Editing a nanobody against a 2Fe-2S ferredoxin-type protein

The target is a 2Fe-2S ferredoxin-type domain-containing protein from Flavobacteriales.

Target sequence: MSDTKTTLTILVDEETHVIEMKPKQSVLEAALKNEIDAPYSCQGGVCSTCIARITEGKATMANNQILTDGEIAEGLILTCQAHPTTPTISIDYDDV

Starting nanobody, numbered sequentially along the chain: QVQLQESGGGLVQAGGSLRLSCAVSGSLSSFWALGWYRQAPGKQREFVASIYKRGLTLYRDSVKGRFTISRDNAKNTVYLQMNSLKPEDTAVYYCNAVDYSSYYGRGVDHYWGQGTQVTVSS

Every structure here is a computed model, and every binding outcome is a prediction drawn from such models, not a measurement.

What happens when the binder takes Ser50Met in CDR2 and Gly107Asn in CDR3?

Result: Predicted affinity falls, so the starting design remains the current lead. The binder's Ser50 hydrogen-bonds to target Ser48, which methionine cannot do in the same way. Asn107 only grazes target Tyr40, where glycine also brushed target Asp37 and Ala38. The lost bond is a plausible cost.

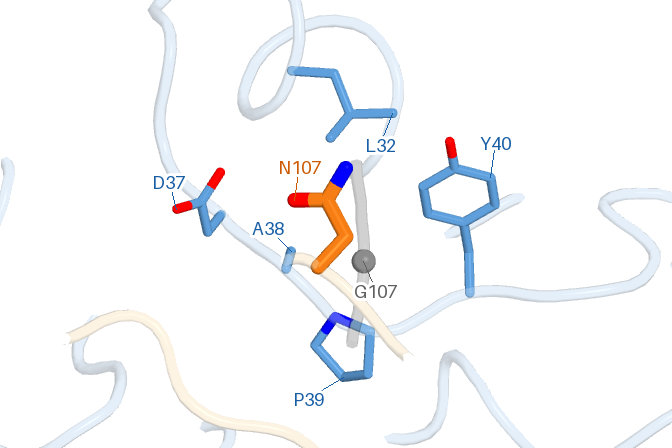
Gly107Asn near target Asp37, Ala38 and Tyr40, with the old side chain gray, the new one orange and target residues blue. These views use one predicted model apiece and draw its polar contacts as dashes; the text follows the consensus of the predictions, so the two can differ.

How do Tyr100Trp and Gly107Arg, both in CDR3, fare?

Result: The candidate comes out behind in the prediction. The larger ring at 100 keeps target Val12 and trades Asp13 for Asp37, Ala38 and Pro39, while Arg107 forms no salt bridge. Broader ring contact does not pay off in this pair.

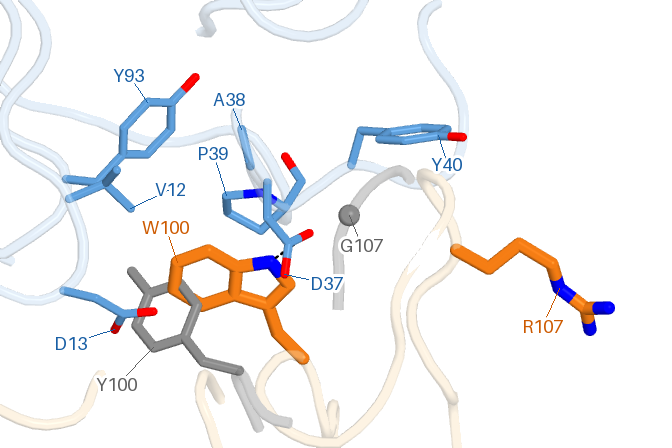
Tyr100Trp and Gly107Arg beside target Val12, Asp13 and Asp37 through Tyr40.

What about Leu58Trp in CDR2 with Tyr100Phe?

Result: Predicted binding is much weaker. The binder's Leu58 normally nestles against target Ser48, Ile51 and Leu67. Tryptophan may be too bulky there, but this candidate cannot be placed reliably on the target, so its contacts are unknown.

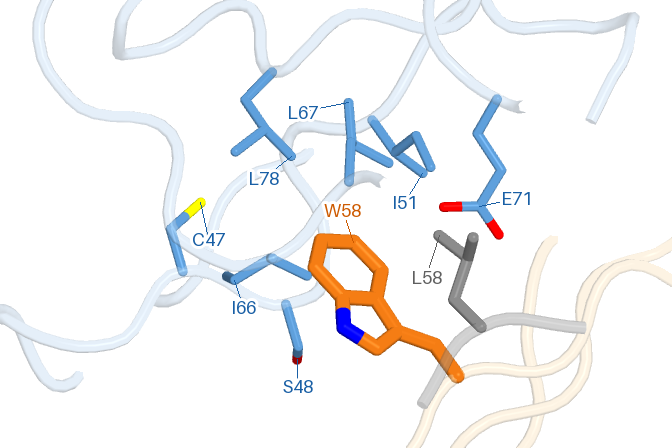
Leu58Trp among target Ser48, Ile51, Ile66 and Leu67.

Does anything change with Thr57Asn in CDR2 and Arg106His in CDR3?

Result: Predicted affinity holds about level, and neither edit is kept. Both residues at 57 merely skim target Glu71, and His106 adds only a faint touch on target Asp37.

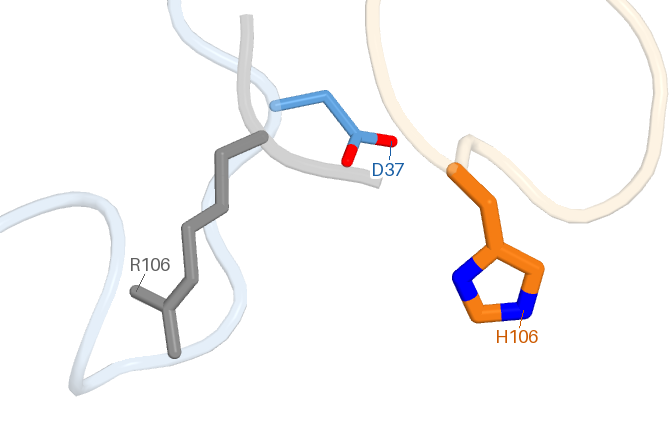
Arg106His near target Asp37, with the old binder laid onto the new pose.

What do the CDR3 edits Ser102Ala and Arg106Ser do?

Result: The prediction is essentially a tie, and the current lead stays. Position 102 makes no lasting target contact either way, and Ser106 only brushes target Asp37. Both sites appear peripheral.

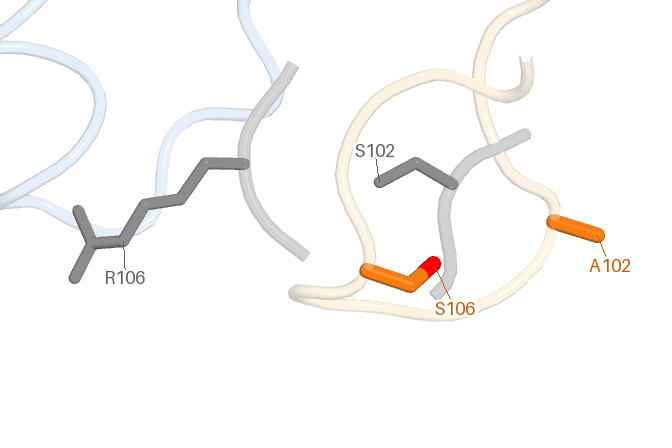
Arg106Ser and Ser102Ala, with the old binder laid onto the new pose and no target residue near enough to draw.

How does Arg54Tyr in CDR2 perform alongside Tyr100His?

Result: The pair is predicted to diminish binding. The binder's Arg54 forms a salt bridge with target Asp95, in the acidic tail of the chain. Neutral tyrosine loses it, although the backbone bond to target Val96 survives. His100 hydrogen-bonds to target Asp13 but leaves Val12. The missing charge is a likely contributor.

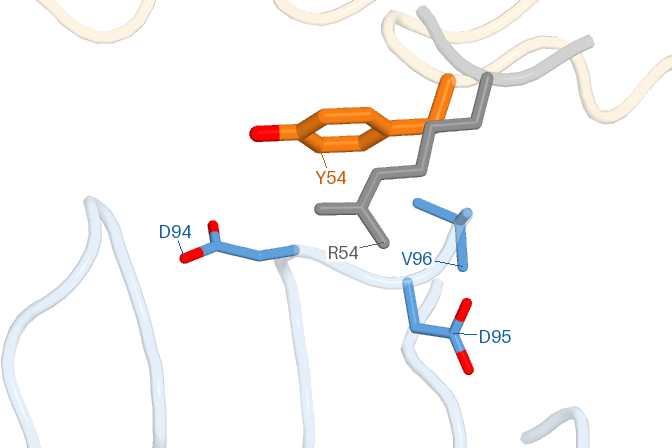
Arg54Tyr beside target Asp94, Asp95 and Val96.

What follows from Gly107Val and His110Thr in CDR3?

Result: Predicted affinity drops. Val107 loses glycine's light contacts, and Thr110 grazes only target Ser41, where histidine also reached Tyr40 and Thr49. Every replacement of the binder's Gly107 has come in a weaker-predicted pair, hinting that the loop needs its small size or flexibility.

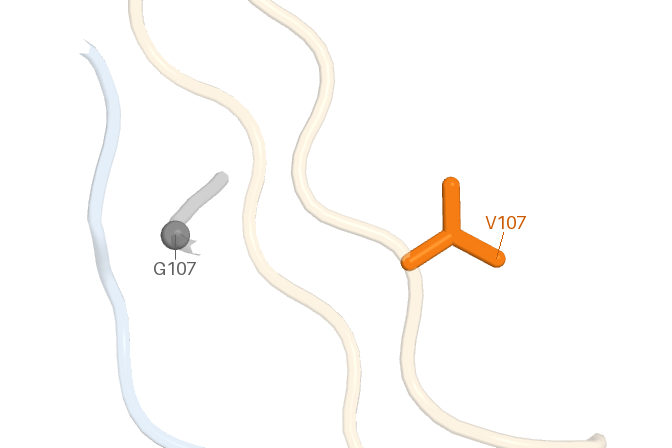
Gly107Val, with the old binder laid onto the new pose and no target residue within drawing range.

Where do Leu56Met and Thr57Lys leave CDR2?

Result: They come out behind in the prediction. Met56 covers target Leu76 and Val96 just as leucine does, and Lys57 does not pair with target Glu71. The binder's Lys64 slips off target Thr68, but the contacts offer no clear explanation.

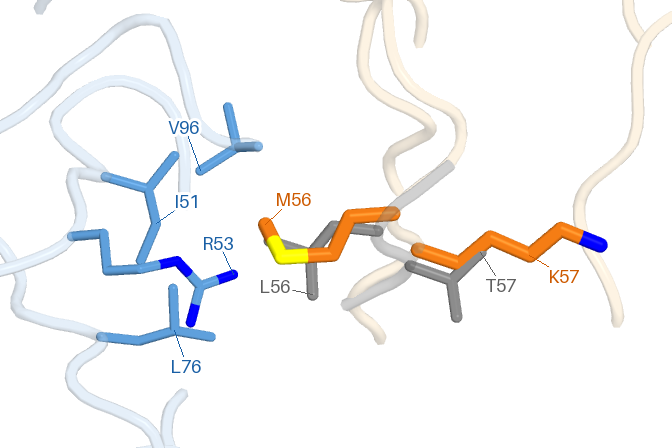
Leu56Met and Thr57Lys with target Ile51, Arg53, Leu76 and Val96.

What is the effect of Trp32Arg in CDR1 together with Arg54Lys?

Result: Predicted affinity rises sharply, and this candidate becomes the current lead. The binder's Trp32 lay against target Pro39, Thr49, Ile51 and Val96 and bonded to the Tyr93 backbone. Arginine keeps Pro39 and that bond, and adds hydrogen bonds to the backbone of target Thr49 and Ile51. Its long, donor-rich side chain plausibly suits exposed backbone carbonyls. Lys54 preserves the salt bridge to target Asp95 and the backbone bond to Val96, and the binder's Asp61 now engages target Gln65. The two edits share the credit.

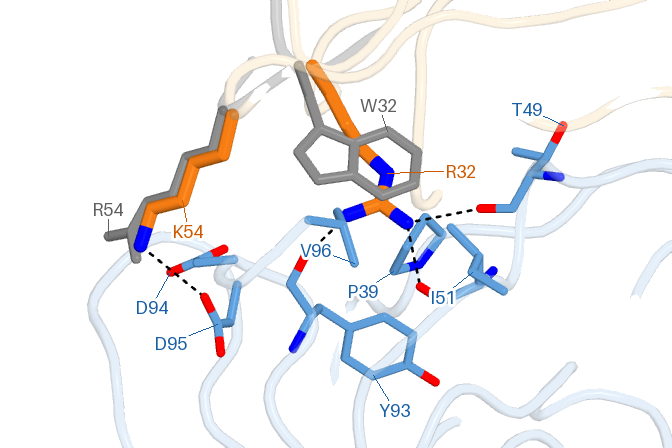
Trp32Arg and Arg54Lys with target Pro39, Thr49, Ile51 and Tyr93 through Val96.

How does CDR2 respond to Lys53Ala and Leu56Asp?

Result: Predicted binding is far weaker. Binder position 53 hardly meets the target either way. Asp56 gains a salt bridge with target Arg53 but abandons target Leu76 and Val96. An exposed ion pair is probably a poor trade for covering that greasy patch.

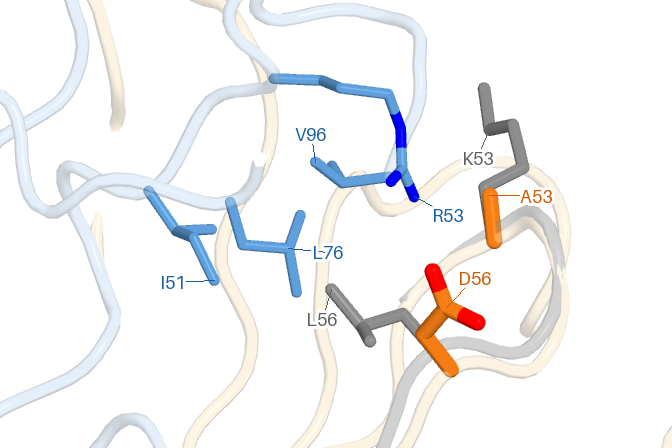
Leu56Asp and Lys53Ala near target Ile51, Arg53, Leu76 and Val96.

What comes of Lys54His with Leu58Met?

Result: The candidate lands far behind in the prediction. Met58 retains leucine's partners, target Ser48, Ile51, Ile66 and Leu67. Histidine, shorter and mostly uncharged, loses the salt bridge to target Asp95, and the binder's Asp61 lets go of target Gln65. Charge at 54 again seems important, though methionine may also fit less well.

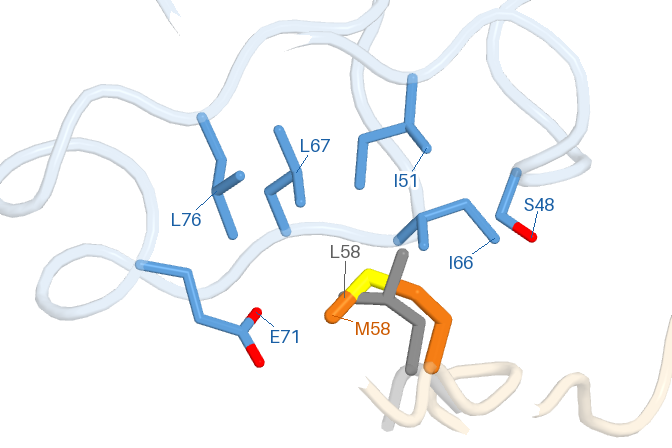
Leu58Met among target Ser48, Ile51, Ile66 and Leu67.

How do Tyr52His in CDR2 and Tyr104Pro in CDR3 compare with the current lead?

Result: They are predicted to boost binding, and both are carried forward. His52 keeps target Val96 but gives up tyrosine's hydrogen bonds to target Ser48 and its contact with Ile51. Pro104 loses a hydrogen bond to target Glu35. These losses cannot explain the gain, though proline might stiffen the loop helpfully.

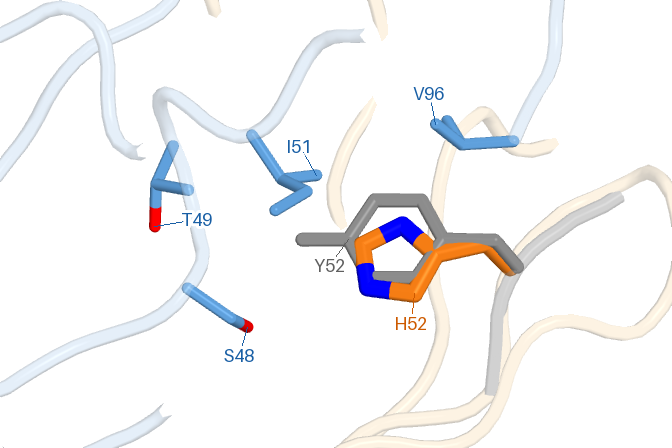
Tyr52His beside target Ser48, Thr49, Ile51 and Val96.

What if the binder takes Leu58His and Pro104Leu?

Result: Predicted affinity falls steeply. His58 hydrogen-bonds to target Glu71 but loses target Ile51, and the binder's Asp61 separates from target Gln65. Leu104 finds no steady partner. A polar ring may sit badly in leucine's largely hydrophobic site, and removing the proline could also cost something.

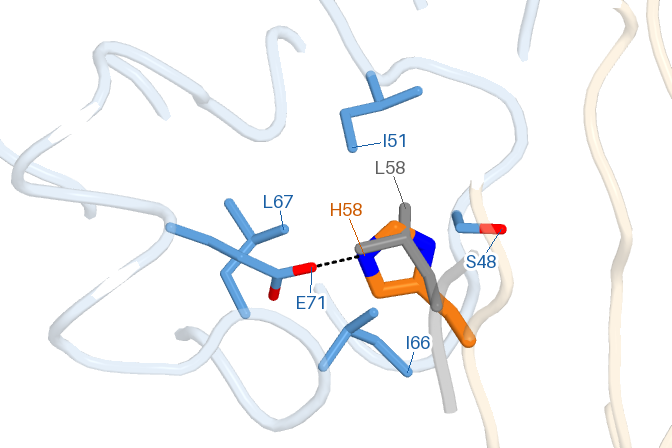
Leu58His with target Ser48, Ile51, Ile66, Leu67 and Glu71.

And Thr57Ser paired with Leu58Lys?

Result: Predicted binding is much weaker, and no dependable model of the complex emerges. Burying a charge against target Ile51, Ile66 and Leu67 would be costly, making the lysine the likelier cause.

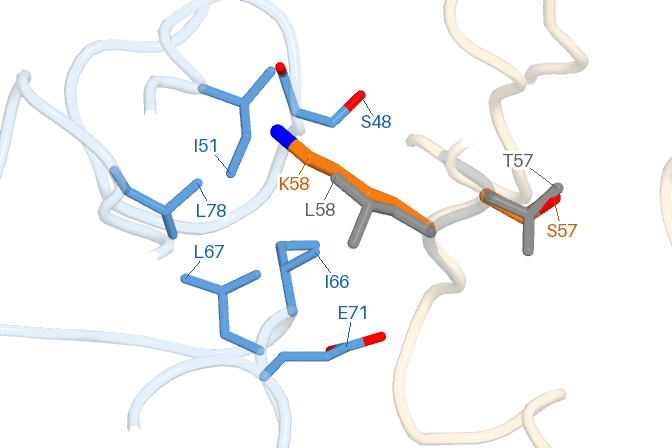
Leu58Lys and Thr57Ser laid onto the earlier design's pose, near target Ser48, Ile51, Ile66 and Leu67.

What do Ala33Leu in CDR1 and Val98Gln in CDR3 bring?

Result: The candidate comes out ahead in the prediction and becomes the current lead. Where valine only skimmed target Thr49, Gln98 is long enough to press against it and polar enough to hydrogen-bond. Leu33 comes just within reach of target Ser48 and Thr49. The binder's Gly105 backbone and His110 gain bonds to target Tyr40 and Ser41, respectively, while its Arg32 and Tyr100 lose bonds to target Tyr93 and Asp94. Together the edits may seat CDR3 more snugly.

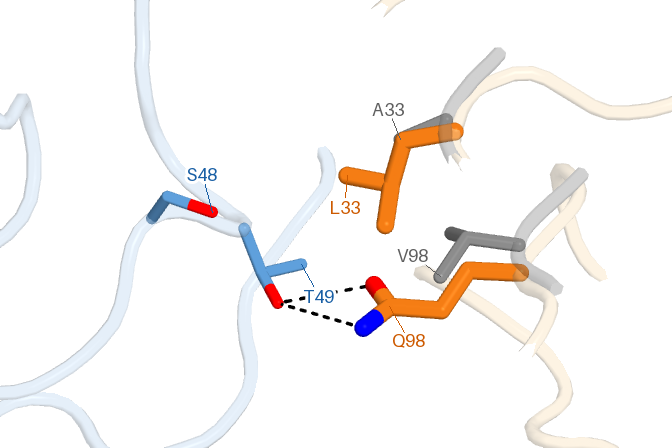
Val98Gln and Ala33Leu beside target Ser48 and Thr49.

How do Gly55Val in CDR2 and Gly105Val in CDR3 work out?

Result: Predicted affinity declines. Position 55 only grazes target Val96 either way. The binder's Gly105 uses its backbone to hydrogen-bond with target Asp37 and Tyr40, and those bonds vanish with valine, whose branched side chain may prevent the necessary loop shape.

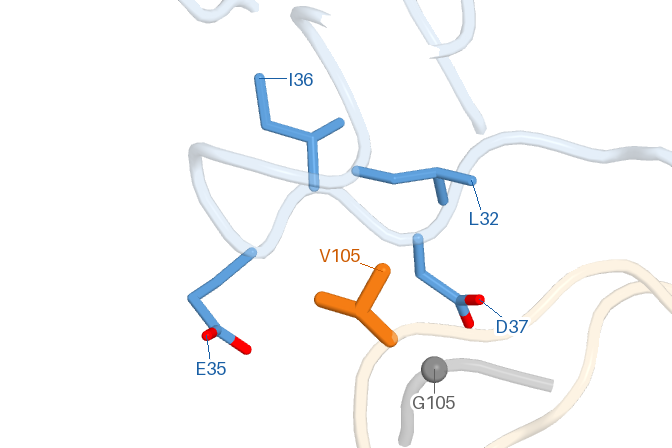
Gly105Val near target Leu32, Glu35, Ile36 and Asp37.

What about Tyr59Thr in CDR2 with Tyr100Leu?

Result: Predicted binding is about unchanged, so the current lead stands. Position 59 stays marginal, and Leu100 keeps target Pro39 while leaving Val12 and Asp13. The binder's Arg32 shifts its backbone bonding to target Tyr93, and its Lys64 gains a salt bridge with target Glu71. Such adjustments may offset the missing ring.

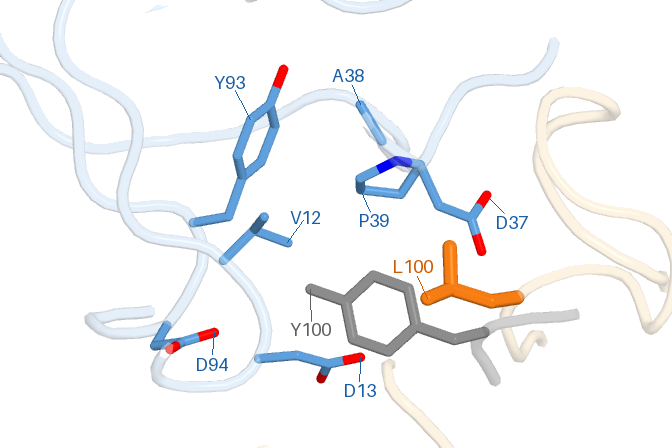
Tyr100Leu near target Val12, Asp13 and Pro39.

What happens when His52Tyr and Lys54Arg restore two starting residues?

Result: The pair is predicted to diminish binding greatly. Tyr52 recovers its bonds to target Ser48. Arg54 keeps the salt bridge to target Asp95 but lacks the backbone bond to Val96. The two larger side chains may crowd the target's tail in this setting, and positive charge at 54 is evidently not enough by itself.

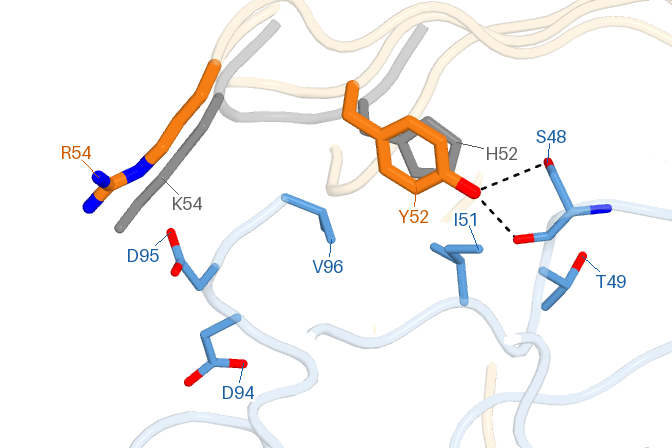
His52Tyr and Lys54Arg with target Ser48, Ile51, Asp95 and Val96.

The best design overall carries Trp32Arg, Ala33Leu, Tyr52His, Arg54Lys, Val98Gln and Tyr104Pro. Its predicted binding is far stronger than the start's, and its interface is modelled with confidence.

Final sequence: QVQLQESGGGLVQAGGSLRLSCAVSGSLSSFRLLGWYRQAPGKQREFVASIHKKGLTLYRDSVKGRFTISRDNAKNTVYLQMNSLKPEDTAVYYCNAQDYSSYPGRGVDHYWGQGTQVTVSS

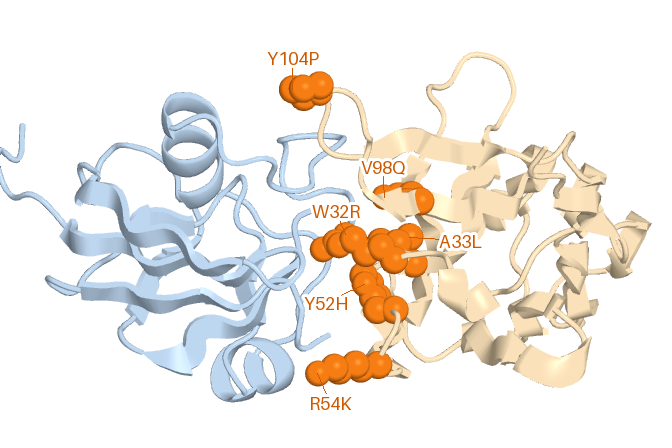
The final complex, with the target pale blue, the binder pale orange and side chains that differ from the start as orange spheres.

What does this target want from a binder? Since the edits came in pairs, preferences at single positions are inferences. The predictions favor hydrogen-bonding side chains around target Ser48 to Ile51: arginine at binder position 32, serine at 50 and glutamine at 98, the last accompanied by Leu33. At the target's tail they favor lysine at 54 to pair with Asp95, with histidine at 52 against Val96. Leucines at 56 and 58 suit the hydrophobic surface formed by target Ile51, Ile66, Leu67, Leu76 and Val96. The binder's Phe47, Asp61 and Lys64 supply framework contacts, though none was varied.

In CDR3, the predictions favor glycines at 105 and 107 and proline at 104, while 102 and 106 look tolerant and 100 need not be aromatic. They disfavor removing the positive charge at 54, putting charge at 56, or replacing Leu58, and a new hydrogen bond or salt bridge is no guarantee of stronger predicted binding when it costs hydrophobic contact.